# Editing a minibinder against a Nonlabens GIN domain protein

The target is a putative auto-transporter adhesin head GIN domain-containing protein from Nonlabens, or possibly one domain of it.

Target sequence: MKKIVVVMLLLSFAFAKAQDRTKIKGNKEVTKRIIDVDMFESIEIGGDYEIAIAQGTSPQVEIITDSNIQPFINILVQNGNLTINQTAEIRRSKELKINIIYTEEFTTINVKDDAQLSSLTDLRMDNLQVNLKDDARVYLTGQVDELVFNGSADSRAECNLSGSSAQINLSGSSNLKALTMYDRVDFMLTDRAESRMEGDLDNSTMVLEGRSKMEGKNLEVKDLKLKITRNADAQVNAKDNLELRASGDAKVELYNNPKIGMAEFTGKAMLMKK

Starting binder: MIIKGLNLKVTDATIEDGNYNVDLIHKDKEYWAAVSKDGDEYKGILFLPDGKGIQLTFEEAKEVAEEAEKYNA

Co-folded model of the target and the binder:
Amino acid sequence: MKKIVVVMLLLSFAFAKAQDRTKIKGNKEVTKRIIDVDMFESIEIGGDYEIAIAQGTSPQVEIITDSNIQPFINILVQNGNLTINQTAEIRRSKELKINIIYTEEFTTINVKDDAQLSSLTDLRMDNLQVNLKDDARVYLTGQVDELVFNGSADSRAECNLSGSSAQINLSGSSNLKALTMYDRVDFMLTDRAESRMEGDLDNSTMVLEGRSKMEGKNLEVKDLKLKITRNADAQVNAKDNLELRASGDAKVELYNNPKIGMAEFTGKAMLMKK
Amino acid sequence: MIIKGLNLKVTDATIEDGNYNVDLIHKDKEYWAAVSKDGDEYKGILFLPDGKGIQLTFEEAKEVAEEAEKYNA
């Protein structure tokens, strides 16, 4: 037992020292390496990687980088979660692009640090959860029947999506710009989060708090329920019905001519018809 | 009726499920009011010609609703 523990400790120490001492400059000879990977349901992307995702028939990762960098980029799948393990400090590279080929089991995107992720081909998914934090950036286009989108910190996203139902939660100073064609999209915006939304919805419930902002004059919603409080600002476009709960110092600019139900209109809340 | 110092006349009214959407006129300028009745409570807003909404008191909202009902009667 003591010998096994000592060996494990030495391996951990040696691994840490190797990471500290190995630094590499790309040789400018760009190559492509294709790696077959185990099935994954989720990806977790960090660092400053530039990732593209595409649907395929079997799970794969394609790494496009300087040939002498290739050995230091390792793809791990553990418990259905795909991650990238870098065993050297890359001082510079001519190119470093990673394409992830997903299959039907794929449902979850996690992006953090300064990483960027885009859909190389249009998404065609029943369920997708997107979780962004730090300075993550995401660019998605396609069809997602059931979407859960969570943006936080200083993350940014640009999306063009269609489907049946979506829940969009934005916090921190996160920013989402999207074109959406959905039966229902619900929103929770807090802190200083901002969203610029376009498209057409049948139904939406929007809850805007803190100093959040909804720029939704080009998001036509047939039936809108809006709760807006504190110092939040909203531009909304409700075609048939608006149920309004406004309080605090909330400000609402209403586009279109819906029937208005005033469930709450208190404090210094303001409503302007555009 | 006199609301916020304006002598407003109803020119059209839509009443549905306790929600009153009322077109109004004063000195050839168009106004719009939205009033909601829930039991004995009334809440409302008056939109000025420039689109600015002014919160109505309970009594003002009730009066707008009553005038809208007269118009549709």

Every structure and every effect on binding described here is computed, not measured.

## 1. What do S36N and F47S do together?

The binder's Ser36 rests against the target's Met262 and hydrogen-bonds to its backbone, while Phe47 lies against target residues Ile260, Leu271 and Lys273.

Predicted binding is reduced, and the start remains the working design. The variant cannot be placed reliably on the target. Removing a broad aromatic surface is a plausible cost, though either edit could be responsible.

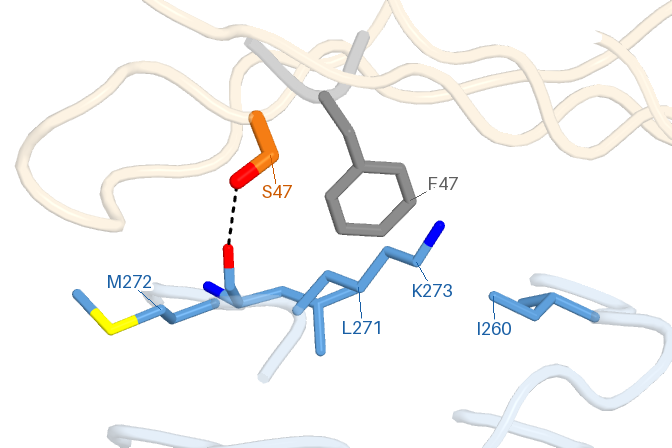
F47S beside target residues Ile260, Leu271 and Lys273, with the old side chain gray, the new one orange and the target blue. In every panel, a dashed line is a polar contact in that particular model; only those that persist from model to model count as bonds in the text.

## 2. How do K43I and I45L fare?

The binder's Lys43 only grazes the target's Met262 and Ala263. On the same binder strand, Ile45 meets a hydrophobic target patch made of Met262, Phe265 and Leu271.

The pair brings a large predicted gain, and both edits enter the working design. Ile43 settles against the target's Met262, and Leu45 touches the same patch as its predecessor. Together they probably cover this greasy surface better, although this round cannot divide the credit.

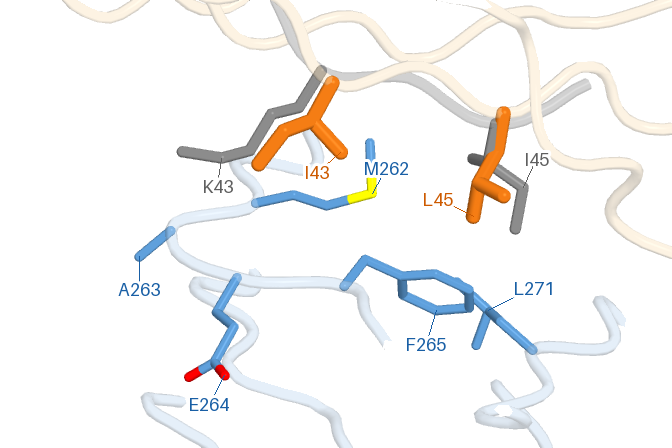
K43I and I45L with target residues Met262, Ala263, Phe265 and Leu271.

## 3. What happens with N21Y and I43K?

The binder's Asn21 touches the target's Lys259 and Ile260 and hydrogen-bonds to the latter's backbone. I43K puts lysine back where isoleucine contacts the target's Met262.

The modelled interface deteriorates sharply, and neither edit is kept. No dependable pose emerges. Tyrosine may be unable to replace the short amide's hydrogen bond, and a charged lysine may suit the methionine surface poorly.

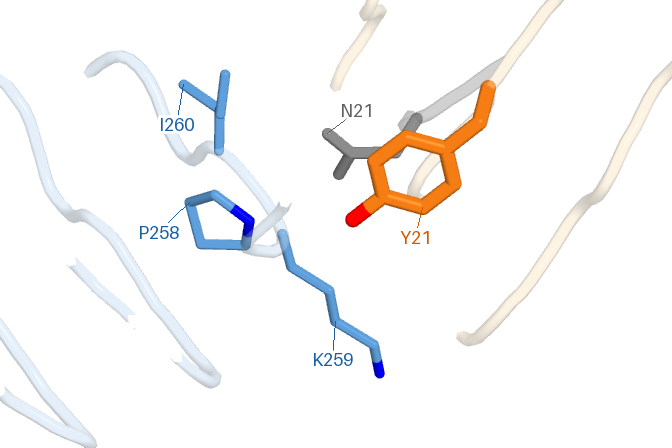
N21Y near target residues Pro258, Lys259 and Ile260.

## 4. Where do F47Y and Q55W lead?

F47Y adds a hydroxyl to the ring that meets the target's Ile260, Leu271 and Lys273. Q55W replaces a glutamine hydrogen-bonded to the backbone of the target's Phe265.

They lead to a large predicted loss, so the working design stands. The binder's placement becomes uncertain. A hydroxyl among hydrophobic groups could be costly, as could a bulky indole in place of a flexible hydrogen-bond donor.

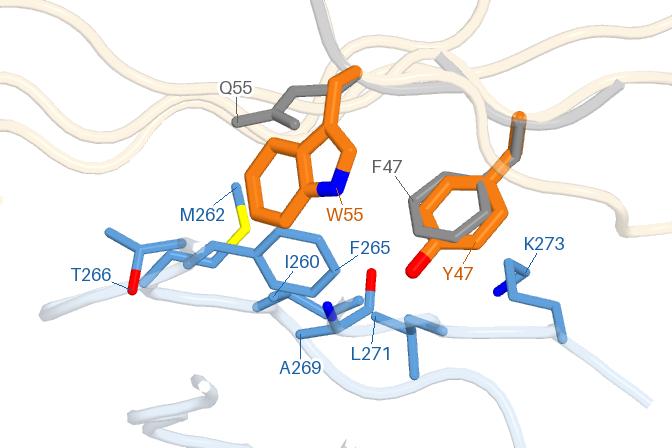
F47Y and Q55W laid onto the earlier design's pose, with target residues Ile260, Phe265, Leu271 and Lys273.

## 5. What comes of N21Y with G51W?

Tyrosine again replaces the binder's Asn21, the partner of target residues Lys259 and Ile260. The binder's Gly51 makes a backbone-to-backbone hydrogen bond with the target's Lys273.

Predicted binding is greatly reduced, and both edits are dropped. There is no trustworthy pose to inspect. Glycine allows close approaches and backbone angles that tryptophan may not, but N21Y could equally explain the loss.

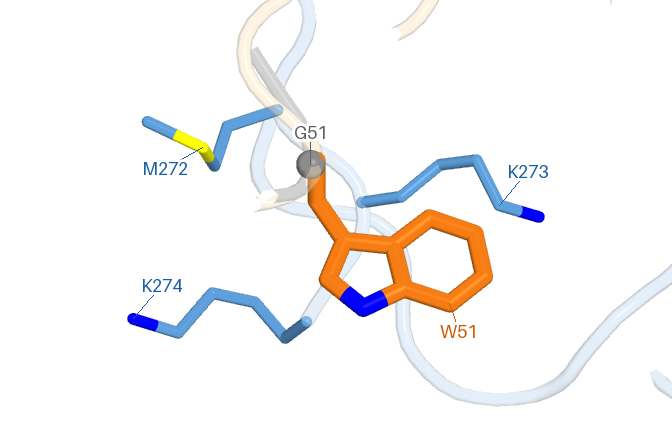
G51W beside target residues Met272, Lys273 and Lys274.

## 6. What does L45I do alone?

The binder's Leu45, which contacts the target's Met262, Phe265 and Leu271, returns to isoleucine while Ile43 stays.

The predicted loss is large, so leucine is retained. Ile45 reaches the same residues, and the binder's Gln55 shifts its hydrogen bond from the target backbone at Phe265 to Gly267. This round isolates position 45 and suggests that I45L mattered in round 2. Since the two side chains are isomers, the likely cause is a detail of shape.

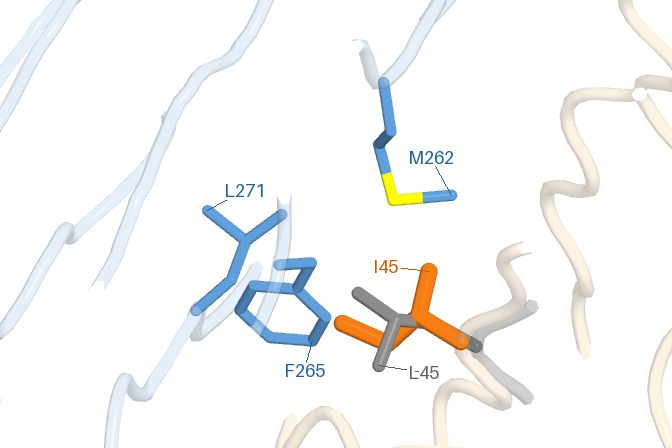
L45I among target residues Met262, Phe265 and Leu271.

## 7. How does the interface respond to F47W?

This edit enlarges the binder's Phe47, the ring lying against the target's Ile260, Leu271 and Lys273.

The modelled interface deteriorates, and Phe47 stays. Tryptophan keeps those partners and adds a hydrogen bond to the backbone of the target's Leu271. However, the binder's Gly53 loses its own backbone bond to that residue, and the binder's Lys52 leaves the target's Met272. The bigger ring seems to make its new bond at the expense of the neighboring binder strand.

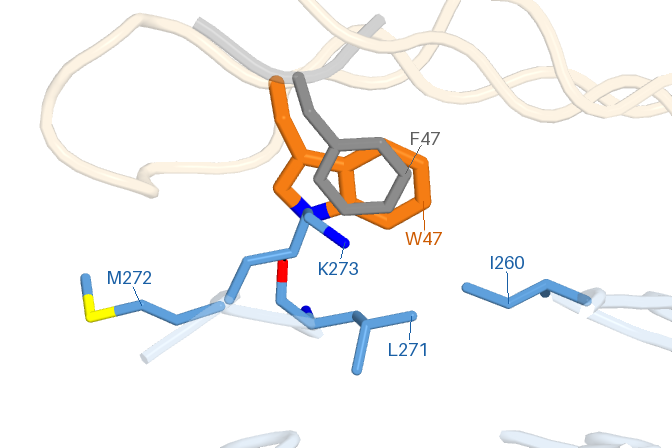
F47W with target residues Ile260, Leu271, Met272 and Lys273.

## 8. What is the effect of A34Q?

The binder's Ala34 sets its methyl group against the target's Ile260. Glutamine is longer and polar.

Predicted binding is much reduced, and alanine stays. Gln34 touches the target's Ile260 and Met262 and hydrogen-bonds to the Ile260 backbone. Meanwhile the binder's Asn21 loses its bond to that backbone and its contact with target Lys259, and the binder's Asn19 parts from target Gly261. Glutamine probably crowds out its neighbors, so its new contacts come at a net cost.

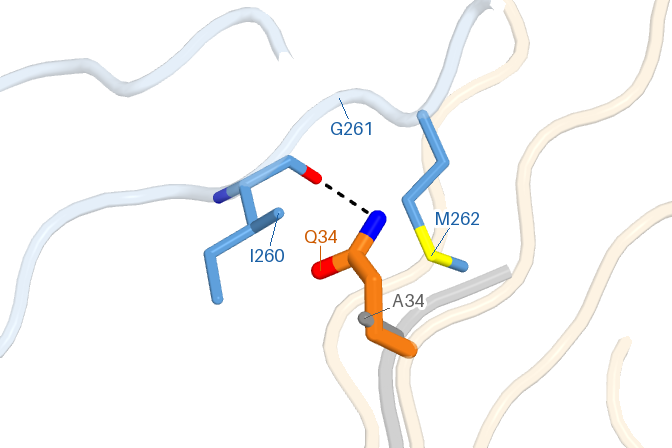
A34Q facing target residues Ile260, Gly261 and Met262.

## 9. What follows from K27D and Q55R?

Lys27 sits in a binder loop with no lasting target contact. The binder's Gln55 hydrogen-bonds to the backbone of Phe265, in a target loop.

The modelled interface improves greatly, and the working design takes both edits. Arg55 lies against the target's Phe265 and bonds to the backbone at Phe265, Gly267 and Ala269. Its long reach and multiple donors suit a loop's exposed carbonyl oxygens. Asp27 finds no steady partner, which makes arginine the likelier contributor, though neither edit is tested alone.

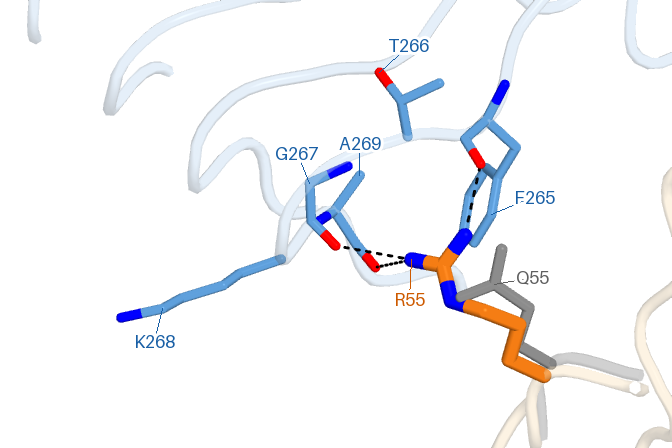
Q55R beside target residues Phe265 through Ala269.

## 10. How do E16D and L45S play out?

Both edits shorten a binder side chain. Glu16 forms a salt bridge with the target's Lys259, and Leu45 covers the target's Met262, Phe265 and Leu271.

A large predicted loss rules the pair out. Asp16 has no stable target contact, and Ser45 retains only the target's Phe265. The target's Met262 also loses the binder's Ile43, though it picks up Ala34. Aspartate is probably too short for the bridge, and serine too small and polar for the patch.

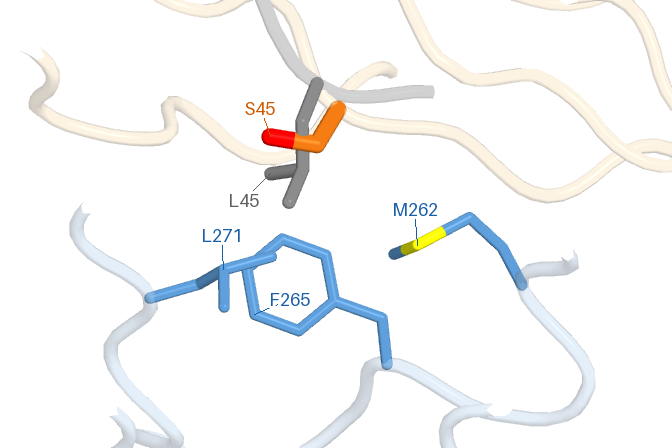
L45S with target residues Met262, Phe265 and Leu271.

## 11. What does I43Y bring?

In the working design, the binder's Ile43 now contacts both Met262 and Glu264 of the target.

With tyrosine there, the modelled interface deteriorates badly, and isoleucine is kept. Tyr43 merely brushes the target's Met262, which suggests that the long, flat ring cannot settle where a compact aliphatic group does.

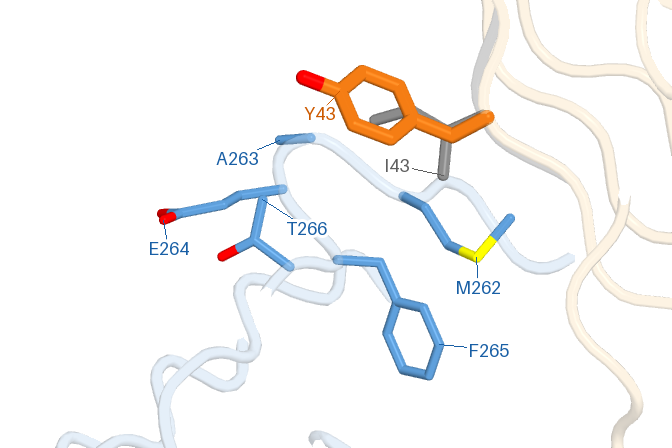
I43Y near target residues Met262 through Thr266.

## 12. How does N19L compare?

The binder's Asn19 lies against the target's Gly261. Leucine has a similar outline but is nonpolar.

The result is a large predicted loss, and Asn19 remains. Leu19 still touches the same glycine, so the contacts do not explain the outcome.

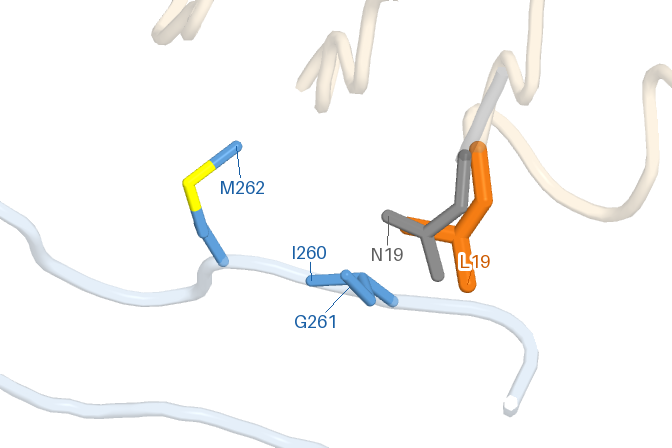
N19L opposite target residues Ile260, Gly261 and Met262.

## 13. What happens with W32E?

At this stage the binder's Trp32 makes only glancing contact with the target's Lys273. The edit exchanges its large ring for an acidic side chain.

Predicted binding is improved, and Glu32 joins the working design. It rests against the target's Lys273 and forms a salt bridge with it. A complementary charge apparently offers this lysine more than a loosely engaged ring does.

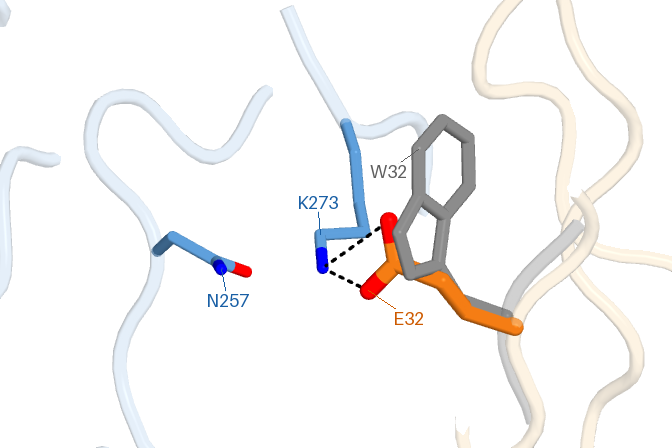
W32E with target residues Asn257 and Lys273.

## 14. What do S36W and G53W produce?

Both binder residues hydrogen-bond to the target's backbone. Ser36 bonds to and touches target Met262, while Gly53 uses its own backbone to pair with target Leu271.

Predicted binding is steeply reduced, and the working design is left as it was. The variant has no convincing placement. Either tryptophan could plausibly hold the chains too far apart for these short-range bonds.

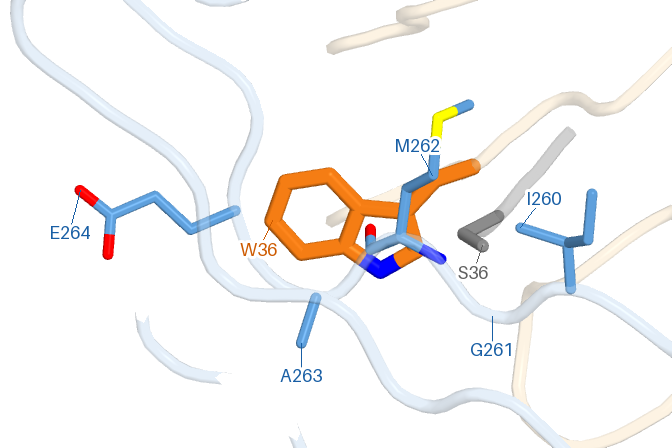
S36W alongside target residues Ile260 through Glu264.

## 15. Where do G44A and R55N take the design?

The binder's Gly44 scarcely meets the target's Met262. Arg55 now lies against the target's Phe265 and Thr266, bonding to their backbones and to those of Gly267 and Ala269.

This is a predicted loss, and neither edit is carried forward. Ala44 is as marginal a contact as the glycine, while Asn55 only skims the target's Phe265. Asparagine is probably too short to bond with the loop, although G44A may also contribute.

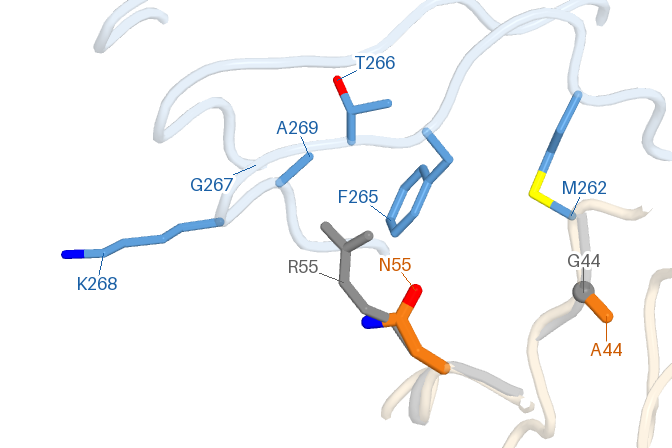
G44A and R55N with target residues Met262 and Phe265 through Ala269.

## 16. What about L45V?

Valine is a carbon smaller than the binder's Leu45, which sits against the target's Met262, Phe265 and Leu271.

Predicted binding is essentially unchanged, and the working design keeps leucine. Val45 holds the same partners, while the binder's Glu32 loses its close packing with target Lys273. Valine branches at the beta carbon just as isoleucine does, so branching alone cannot explain round 6. Isoleucine's extra carbon may fit awkwardly, or the edits adopted since may make the site more forgiving.

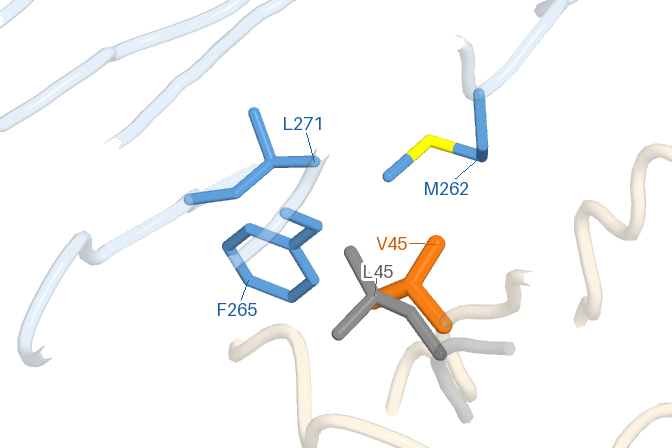
L45V among target residues Met262, Phe265 and Leu271.

## What this target wants from a binder

The best design carries K27D, W32E, K43I, I45L and Q55R. It shows a large predicted gain over the start, and its interface is modelled with confidence.

Final binder: MIIKGLNLKVTDATIEDGNYNVDLIHDDKEYEAAVSKDGDEYIGLLFLPDGKGIRLTFEEAKEVAEEAEKYNA

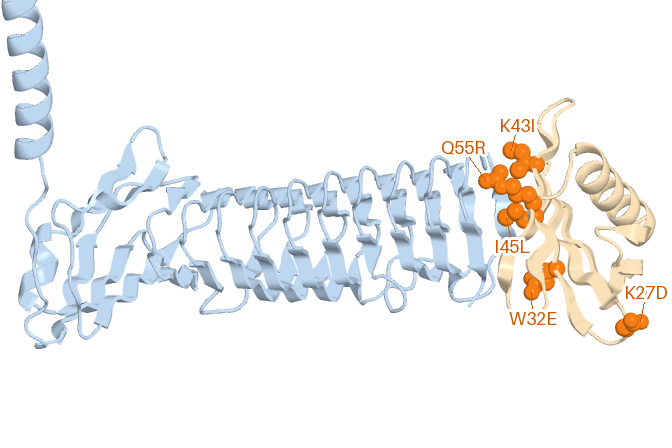
The whole final complex, with the target pale blue, the binder pale orange and side chains that differ from the start as orange spheres.

The predictions favor a hydrophobic center with closely fitted shapes. The binder's Ile43, Leu45 and Phe47 together cover the target's Ile260, Met262, Phe265 and Leu271. Valine is tolerated at 45, whereas isoleucine there, tyrosine at 43 and tryptophan at 47 each reduce predicted binding.

Around that center, they favor hydrogen bonds to the target's backbone. The binder's Asn21 and Ser36 supply short polar side chains, Gly51 and Gly53 pair with a target strand, and the long Arg55 reaches the target loop from Phe265 to Ala269. Glutamates at binder positions 16 and 32 complement the target's Lys259 and Lys273. Apart from Glu32, these preferences rest on modelled contacts and paired edits, so they are less certain individually.

The predictions also favor keeping the binder's Ala34 small and its Asn19 polar, and avoiding bulky rings where the binder meets the target's backbone. An added hydrogen bond is unlikely to help if it displaces the ones its neighbors already make.